User: I have a nanobody posed against fumarase D from Serratia, and I'd like to know which surface of the target it covers and what each contact does. Residues are numbered sequentially along each chain shown.
Target, fumarase D: MYKKPFEFDEAICQAIGRGVCEIVKVGDEISVFSLLEAIESFIERRALSESEVAAADDALDLITGLVRRQC
Binder, starting nanobody: QVQLQESGGGLVAAGGSLRLSCAASGNDFLIFVFGWYRQAPGKERELVASISIASHTEYADSVKGRFTISRDNAKNTVYLAMASLKPEDTAVYYCAARPLRGRGYRGSGLESATYWGQGTQVTVSS

This is the structural model for those sequences.
């Protein structure tokens, strides 16, 4: 099976961008933690397609890797 | 996987204070949402307070202004500071956690607490 090089595809970037927009809207600090929380939150609150949910979950997995490296 | 161990319960006079601790062992403390629940005899378990991975807190109306949830990420510990205790606060208090949602993440798809401690008794005498 072919493995893609690491990259942010358009759908993952959209999920991350939505997360940032939610943080800015409420006036919170932008951080790895607030981004993770924002992405999880909009999955739960919005009517998203299966592909949008998958992209948001991929974004969560990628960003979670950053948290684990800081431990 | 996370294991949760509560401590700090006991008997206290009305108007008194207690601080409950929840020590978490295992992986990924930083990306768990934690909550304190309580269950009085003959009643259903209820959420008392929660703290998100970004440290946002929420409280049940019955405890607002009296209880404070916090997390110490360096010690992998969650606290519940209880002040102005009333006899109706008497219950077993449980620490609970759920992981952040994501692919391949343990507890993916769960909407409520996934991991529970054993509970610690708080008794408030009149």
């Amino acid at each position: 099976m072919y493995k893609k090089p690491f990259e942010f595809d358009e759908a993952i970037c959209q999920a991350i961008g939505r997360g940032v927009c939610e943080i800015v809207k409420v006036g919170d600090e932008i951080s790895v933690f607030s981004l993770l929380e924002a992405i999880e939150s909009f999955i739960e609150r919005r009517a998203l397609s299966e592909s949008e949910v998958a992209a948001a979950d991929d974004a969560l997995d990628l960003i979670t890797g950053l948290v684990r490296r800081q431990c | 996987q996370v294991q949760l161990q509560e401590s700090g319960g006991g008997l206290v006079a009305a108007g008194g204070s207690l601080r409950l601790s929840c020590a978490a062992s295992g992986n990924d403390f930083l990306i768990f949402v934690f909550g304190w629940y309580r269950q009085a005899p003959g009643k259903e378990r209820e959420l008392v307070a929660s703290i998100s991975i970004a440290s946002h807190t929420e409280y049940a109306d019955s405890v607002k202004g009296r209880f404070t949830i916090s997390r110490d990420n360096a010690k992998n510990t969650v606290y519940l500071a209880m002040a102005s205790l009333k006899p109706e606060d008497t219950a077993v208090y449980y620490c609970a956690a759920r992981p952040l949602r994501g692919r391949g993440y343990r507890g993916s798809g769960l909407e409520s607490a996934t991991y529970w401690g054993q509970g610690t008794q708080v008794t408030v005498s009149s």

Model: It covers a mostly helical surface that is both greasy and acidic. Phe33, Leu36, Ile43 and Leu60 of the target offer nonpolar contact, while Glu37, Glu40, Asp57, Asp58 and Asp61 supply negative charge. Arg68 is a positive spot, and Asp28 sits in a loop at the edge. No laboratory test stands behind any of this: the structures are computed, and so is every effect on binding.

In the starting pose, the binder's CDR1 places Leu30 on Phe33 and Cys71, and its own Asp28 forms a salt bridge with the target's Arg68. In CDR2, Ser52 and His56 hydrogen-bond to Glu37, His56 also reaches the target's Asp28, Ile53 packs on Leu36 and Glu37, and Ala54 lies on Phe33 and Ser34. CDR3 brings arginines to the acidic side: Arg98 pairs with Glu40, Arg101 with Asp57, and Arg103 with Asp58. Between them, Leu100 packs on Leu36 and Glu40.

User: Take the first step: lysine in place of Asp28, serine in place of Ile53 and asparagine in place of Pro99, all together. What happens?

Model: The calculation strongly disfavors the trio, so the starting design stays the current lead. Asp28 had its salt bridge with the target's Arg68, Ile53 packed on Leu36 and Glu37, and Pro99 only came near Glu40. The model can't place the variant reliably, so its new contacts are unknown. A likely factor is charge, since Lys28 would face Arg68 with the same sign, but the three mutations can't be separated.

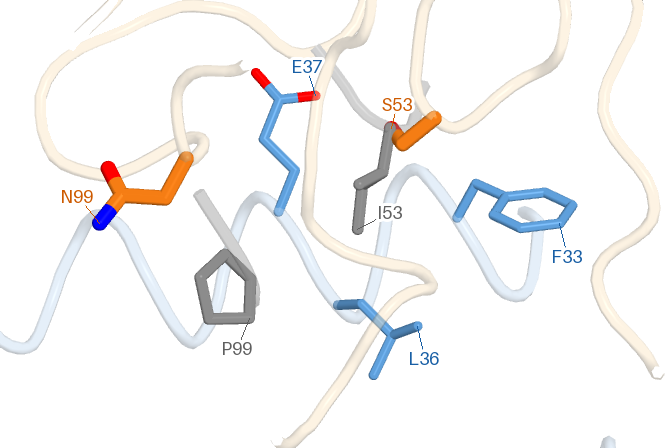
Ile53Ser and Pro99Asn near the target's Phe33, Leu36 and Glu37, with the old side chains in gray, the new ones in orange and the target's residues in blue. In every panel, a dashed line is a polar contact in that particular model; some don't hold up in repeat predictions, and the text doesn't count them.

User: Next, a single mutation in CDR3: histidine in place of Arg98.

Model: This is predicted to be deleterious, and the starting design remains the lead. Arg98 forms a salt bridge with the target's Glu40. No dependable pose comes back for His98, so what replaces that bridge is unclear. Histidine is smaller and usually mostly uncharged at neutral pH, which probably makes it a weaker partner for a glutamate.

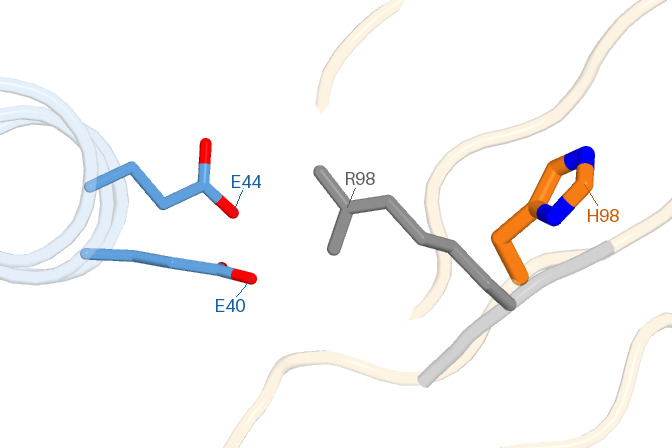
Arg98His, shown with the target's Glu40 and Glu44.

User: What about proline in place of Ala54, lysine in place of Arg101 and glutamate in place of Arg103?

Model: Predicted binding is far weaker, and nothing is carried forward. Ala54 packs on Phe33 and Ser34, and its backbone hydrogen-bonds to Glu37. Arg101 pairs with Asp57, packs on Glu40, Ile43 and Leu60, and adds a backbone hydrogen bond to Glu40. Arg103 pairs with Asp58 and also touches Asp61. The variant has no trustworthy pose. Glu103 would bring negative charge to an already acidic patch, which probably hurts, though the share of each mutation is unknown.

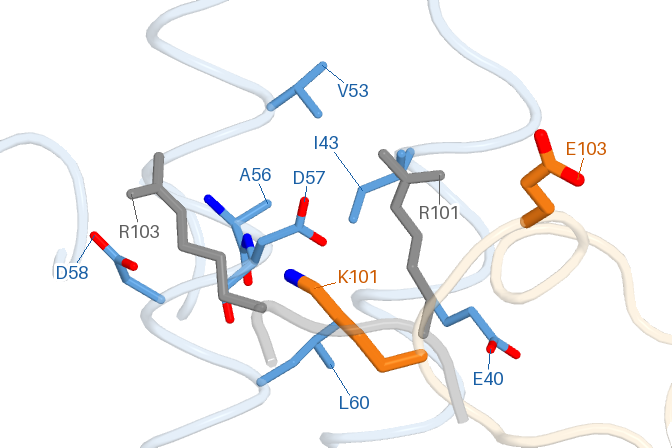
Arg101Lys and Arg103Glu laid onto the earlier design's pose, near the target's Glu40, Ile43, Val53, Ala56, Asp57, Asp58 and Leu60.

User: Now serine in place of Ala54, asparagine in place of Leu100 and histidine in place of Tyr105.

Model: By the model, this version is much less likely to bind, so the lead is unchanged. Ala54 has the contacts just described, Leu100 packs on Leu36 and Glu40, and Tyr105 sits only at the fringe of Arg68. Again the variant's placement is too uncertain to read. Asn100 would put a polar group where a nonpolar one met Leu36, a plausible cost, but the result belongs to all three mutations.

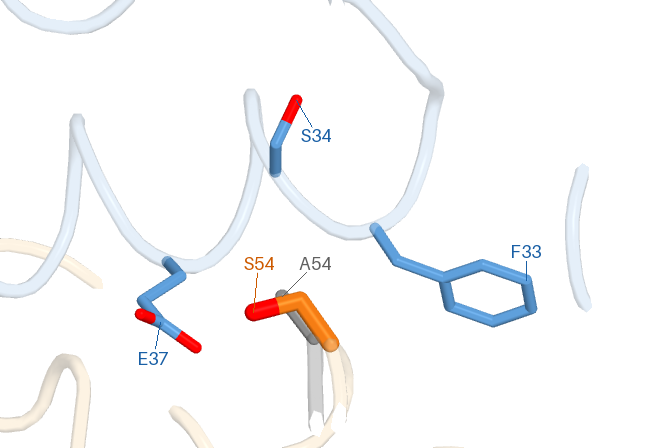
Ala54Ser laid onto the earlier design's pose, with the target's Phe33, Ser34 and Glu37.

User: Let's move to CDR1, with methionine in place of Leu30.

Model: This one is favored by the calculation, and it becomes the current lead. The direct contacts hardly explain why: Met30 packs on Phe33 and Cys71 just as Leu30 did. Elsewhere, Arg103 gains a salt bridge with Asp61 but gives up its backbone hydrogen bond there, and Ile53 no longer packs on Leu36. Methionine keeps the position nonpolar, and the contacts support no more than that.

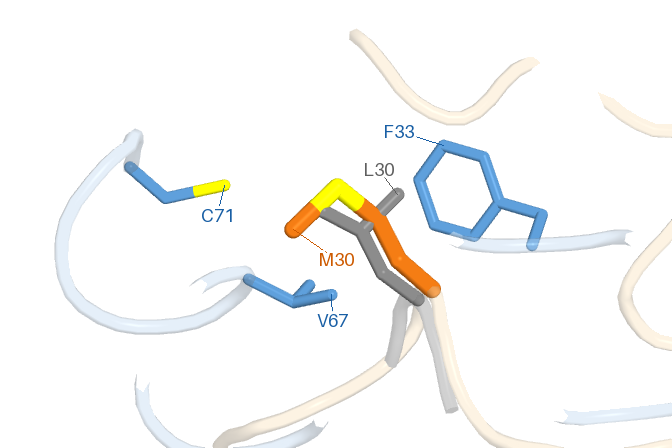
Leu30Met beside the target's Phe33, Val67 and Cys71.

User: Next door, leucine in place of Ile31, on top of Met30?

Model: Leu31 is expected to enhance affinity, and it joins Met30 in the lead. Ile31 came near Leu36, Thr64, Val67 and Arg68 without much contact. Leu31 packs properly on Thr64, Val67 and Arg68, and the binder's Asp28 now packs on Arg68 as well as pairing with it. The two side chains are equally greasy, so the gain probably comes from leucine's different shape.

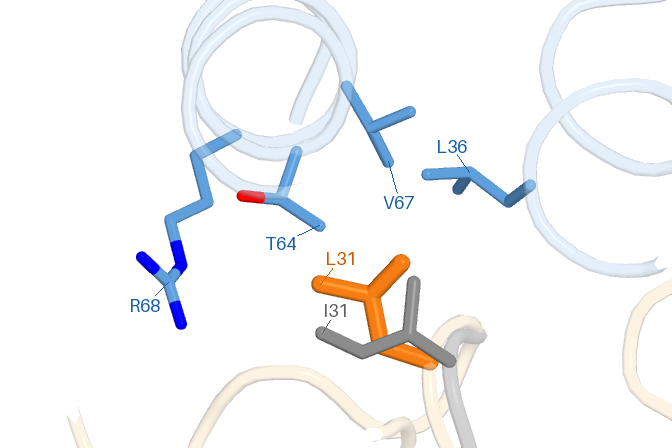
Ile31Leu, with the target's Leu36, Thr64, Val67 and Arg68.

User: With Leu31 in place, what does leucine in place of Met30 do?

Model: It is predicted to be about neutral, so Met30 stays. Either residue packs on Phe33, Val67 and Cys71. The one recorded loss is the packing of the binder's Asp28 on Arg68. Both side chains are nonpolar and similar in size, which fits the small effect. Methionine's advantage in the starting design therefore doesn't clearly carry over to this one.

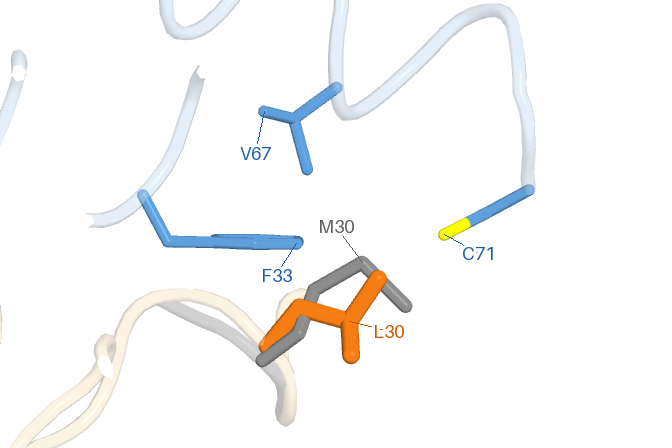
Met30Leu, with the target's Phe33, Val67 and Cys71.

User: Try valine in place of Pro99.

Model: The model ranks this as less likely to bind, and Pro99 is kept. Neither residue does more than come close to Glu40, so little changes at the position itself. What does change is next door but one, where Arg101 stops packing on Leu60. Proline is more rigid than valine, so the loop may hold its neighbors less well without it, but that is a tentative reading.

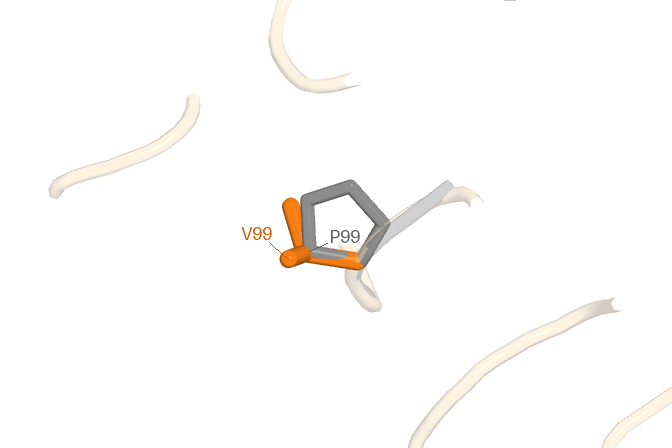
Pro99Val, with no target residue close enough to be drawn.

User: And leucine in place of the binder's Asp28, by itself?

Model: Predicted binding is weaker, and the lead still carries Asp28. The aspartate both packs on the target's Arg68 and forms a salt bridge with it; Leu28 keeps only the packing. Leu31 also loses its contact with Arg68, while His56 gains some packing on the target's own Asp28. The simplest inference is that a neutral side chain can't replace the charge pairing with Arg68.

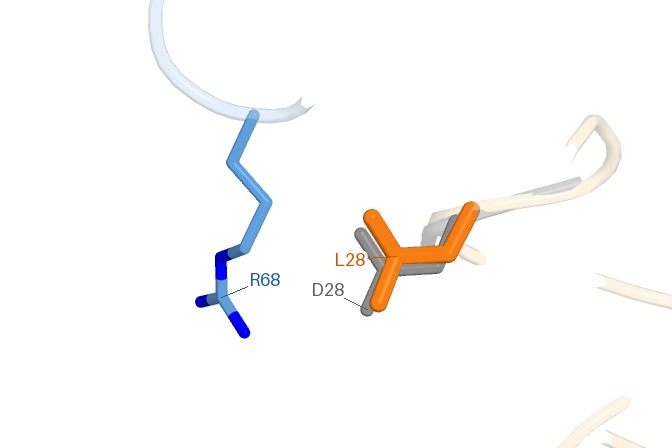
Asp28Leu beside the target's Arg68.

User: What if alanine replaces Asp28, phenylalanine replaces Ala54 and isoleucine replaces Arg101?

Model: That combination is strongly disfavored, and the lead doesn't move. At stake are the binder's Asp28 pairing with Arg68, Ala54 packed on Phe33, Ser34 and Glu37, and Arg101 with its salt bridge to Asp57. The variant's pose can't be relied on. Ala28 and Ile101 would each remove a charge that has an opposite partner on the target, a likely part of the cost, but the trio doesn't show how much each mutation matters.

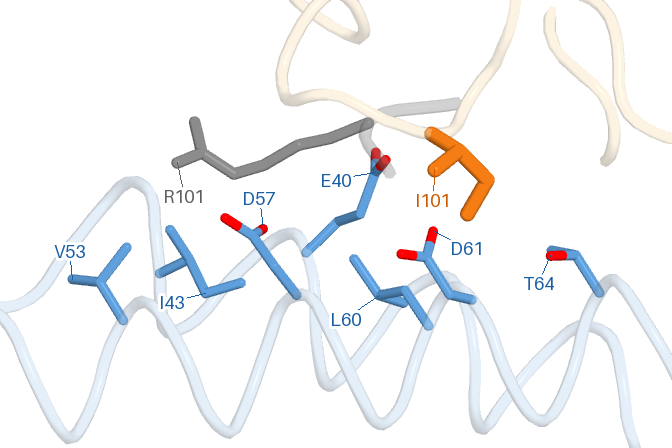
Arg101Ile among the target's Glu40, Ile43, Val53, Asp57, Leu60, Asp61 and Thr64.

User: Then take position 54 alone, with arginine in place of Ala54.

Model: On its own, this is predicted to be highly deleterious, and Ala54 stays. That is instructive, because Arg54 keeps the packing on Phe33, Ser34 and Glu37 and the backbone hydrogen bond to Glu37, and even adds a salt bridge with the target's Asp28. The losses are around it: Met30 leaves Val67, Leu31 leaves Arg68, and His56 drops its hydrogen bond to the target's Asp28. Arginine's bulk probably disturbs these neighbors, and one new salt bridge doesn't make up for it.

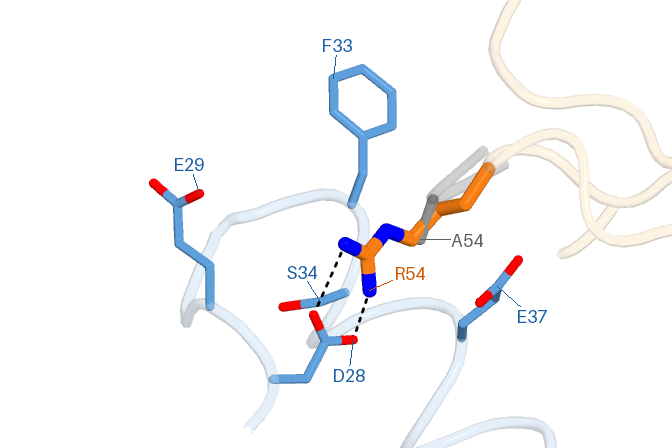
Ala54Arg, with the target's Asp28, Glu29, Phe33, Ser34 and Glu37.

User: Back to CDR3: alanine in place of Arg103.

Model: The effect is roughly nil by the model, so the lead keeps Arg103 for now. The arginine's salt bridge with Asp58 disappears. In exchange, the backbone of Ala103 hydrogen-bonds to Arg68, and the binder's Arg106 forms a salt bridge with Asp57. One charge pairing goes and another appears nearby, which may be why the change roughly balances.

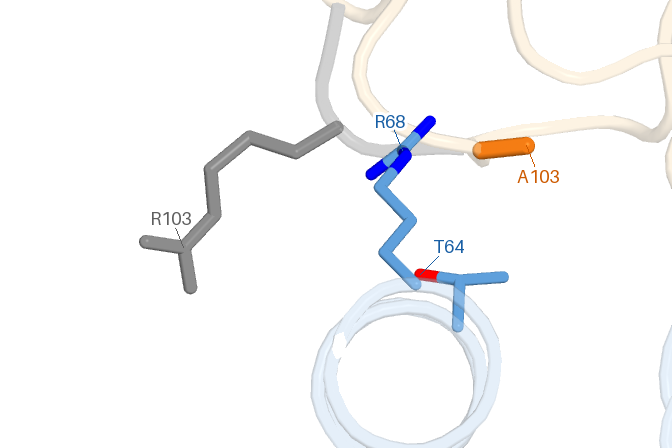
Arg103Ala, with the old binder laid onto the new pose and the target's Thr64 and Arg68 drawn.

User: Suppose that same Arg103 mutation comes with isoleucine in place of Leu100 and arginine in place of Glu111.

Model: This set is favored, and all three mutations enter the lead. Ile100 packs on Leu36 and Glu40 as Leu100 did. Ala103 again swaps the salt bridge with Asp58 for a backbone hydrogen bond to Arg68, while Arg106 now packs on Asp57 and pairs with Asp61. Position 111 has no steady contact with the target before or after. Since alanine at 103 was about neutral alone, the gain seems to need at least one of the other two, but nothing shows which.

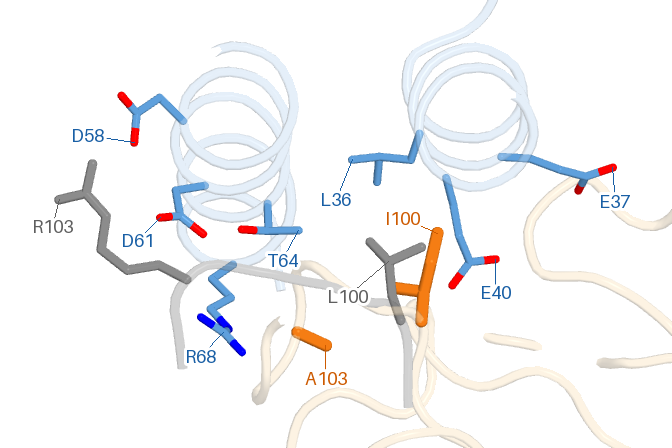
Leu100Ile and Arg103Ala, with the target's Leu36, Glu37, Glu40, Asp58, Asp61, Thr64 and Arg68.

User: From there, proline in place of His56, tyrosine in place of Arg98 and asparagine in place of Arg111?

Model: Affinity is expected to drop sharply, so the lead stands. His56 hydrogen-bonds to the target's Asp28 and Glu37, Arg98 pairs with Glu40, and Arg111 touches nothing steadily. No reliable pose exists for the variant. Tyr98 would lack the positive charge that meets Glu40, and Pro56 would lack histidine's polar side chain. Both are plausible costs, though they aren't separated here.

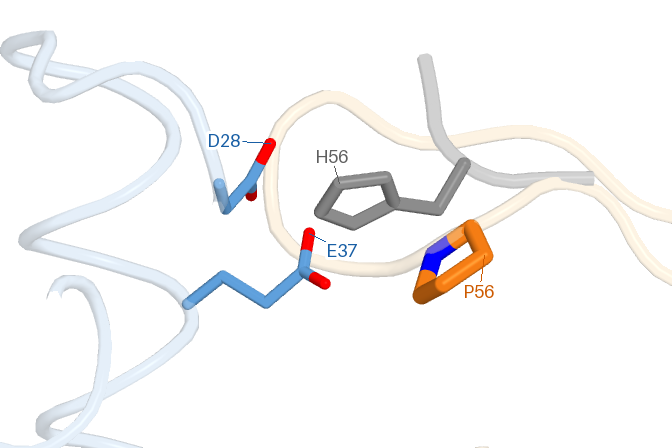
His56Pro laid onto the earlier design's pose, with the target's Asp28 and Glu37.

User: Consider lysine in place of Arg101, glycine in place of Ala103 and glutamine in place of Arg106.

Model: The calculation disfavors them as a group, and none is kept. Lys101 holds on to the backbone hydrogen bond with Glu40 and the salt bridge with Asp57, and adds one with Asp61, but it packs only on Leu60, no longer on Glu40 or Ile43. Gly103 loses the backbone hydrogen bond to Arg68. Gln106 gives up Arg106's salt bridges with Asp58 and Asp61 and merely comes near Glu44. Tyr105 does gain contact with Ile43 and Asp57. Losing the charge at 106 is a probable contributor, but not a proven one.

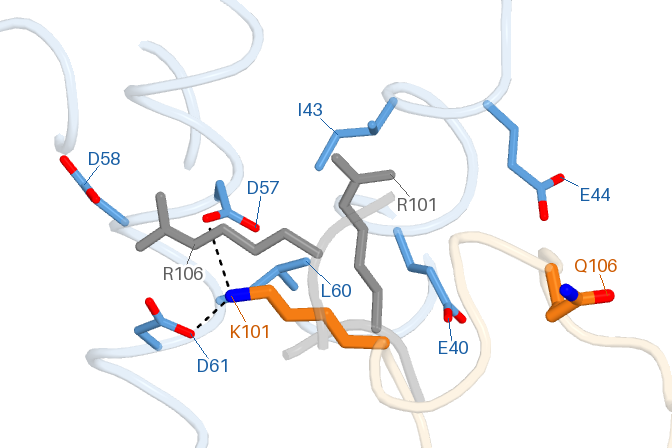
Arg101Lys and Arg106Gln, with the target's Glu40, Ile43, Glu44, Asp57, Asp58, Leu60 and Asp61.

User: And isoleucine in place of His56 alone?

Model: Isoleucine makes the design less likely to bind, by the model, so His56 remains. The histidine's hydrogen bonds to the target's Asp28 and Glu37 vanish, and Ile56 only skirts Glu37. Ile53 partly compensates by packing on Glu37 and adding a backbone hydrogen bond to it, but the binder's Asp28 stops packing on Arg68. A nonpolar side chain can't hydrogen-bond to those acids, which likely explains the loss.

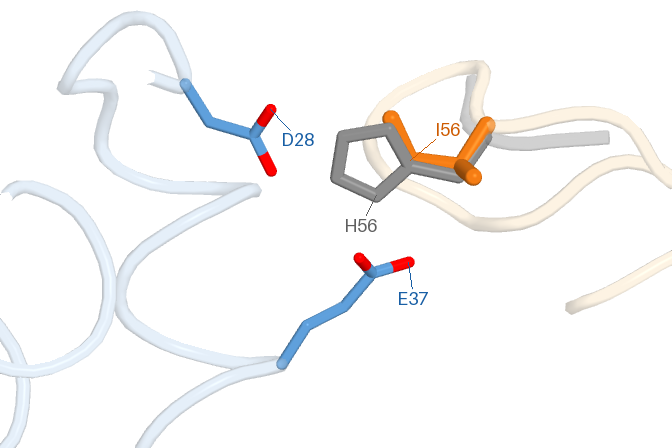
His56Ile, with the target's Asp28 and Glu37.

User: Now that CDR3 has changed, does leucine in place of Met30 behave any differently?

Model: No, it comes out about neutral again, and the lead keeps Met30. Met30 packs on Phe33 and Val67; Leu30 does the same and also touches Cys71. That extra contact brings no clear predicted benefit, in keeping with how alike the two side chains are.

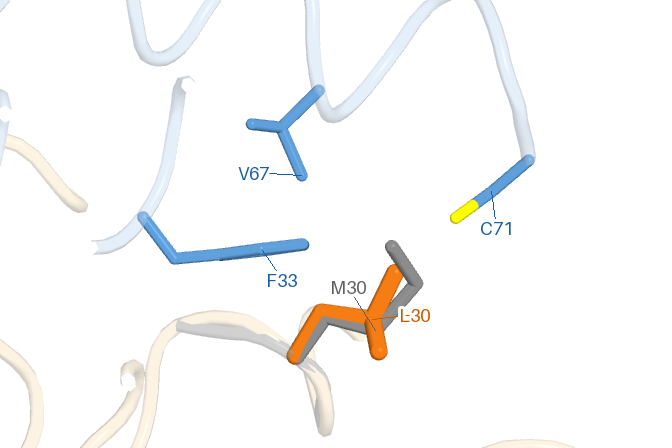
Met30Leu, with the target's Phe33, Val67 and Cys71.

User: So which design is the overall best?

Model: It is the lead that carries Met30, Leu31, Ile100, Ala103 and Arg111. Its predicted binding is far stronger than that of the starting nanobody, though the model is only moderately confident in the interface.
Final binder: QVQLQESGGGLVAAGGSLRLSCAASGNDFMLFVFGWYRQAPGKERELVASISIASHTEYADSVKGRFTISRDNAKNTVYLAMASLKPEDTAVYYCAARPIRGAGYRGSGLRSATYWGQGTQVTVSS

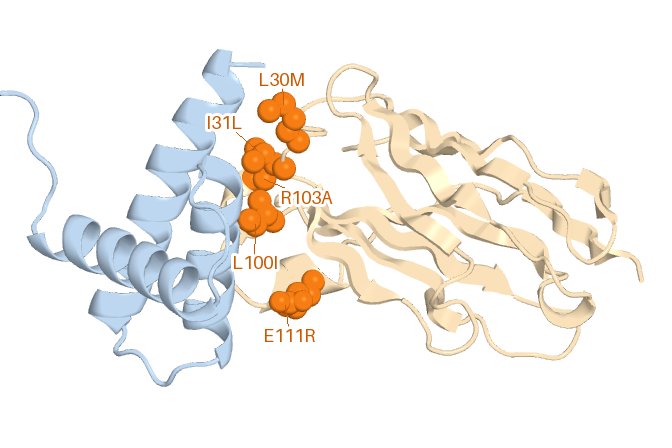
The whole final complex, with the target in pale blue, the binder in pale orange and the side chains that differ from the start as orange spheres.

User: What, then, does this target want from a binder?

Model: The predictions favor matching each patch with its opposite or its like. Near the target's Arg68, they favor a negative residue at binder position 28; leucine alone was worse, and lysine and alanine appeared only in groups that failed. Around Phe33, Thr64 and Val67, they favor nonpolar side chains: leucine at 31, and methionine or leucine at 30, where the choice mattered only in the starting design.

In CDR2, alanine at 54 is the safest choice. Arginine there was very costly alone, while proline, serine and phenylalanine were tried only in losing groups. Position 56 should keep a histidine that can hydrogen-bond to the target's Asp28 and Glu37.

In CDR3, arginine at 98 suits Glu40, and arginine at 101 and 106 suits the aspartates, although replacements at those last two were never tested alone. Position 100 favors leucine or isoleucine against Leu36, and proline at 99 is better kept than changed to valine. Position 103 tolerates arginine or alanine. The benefit of arginine at 111 is unresolved.

What to avoid is losing charge pairs, adding negative charge beside the acidic patch, or crowding position 54. A new salt bridge is no guarantee of a better design if its neighbors lose their places.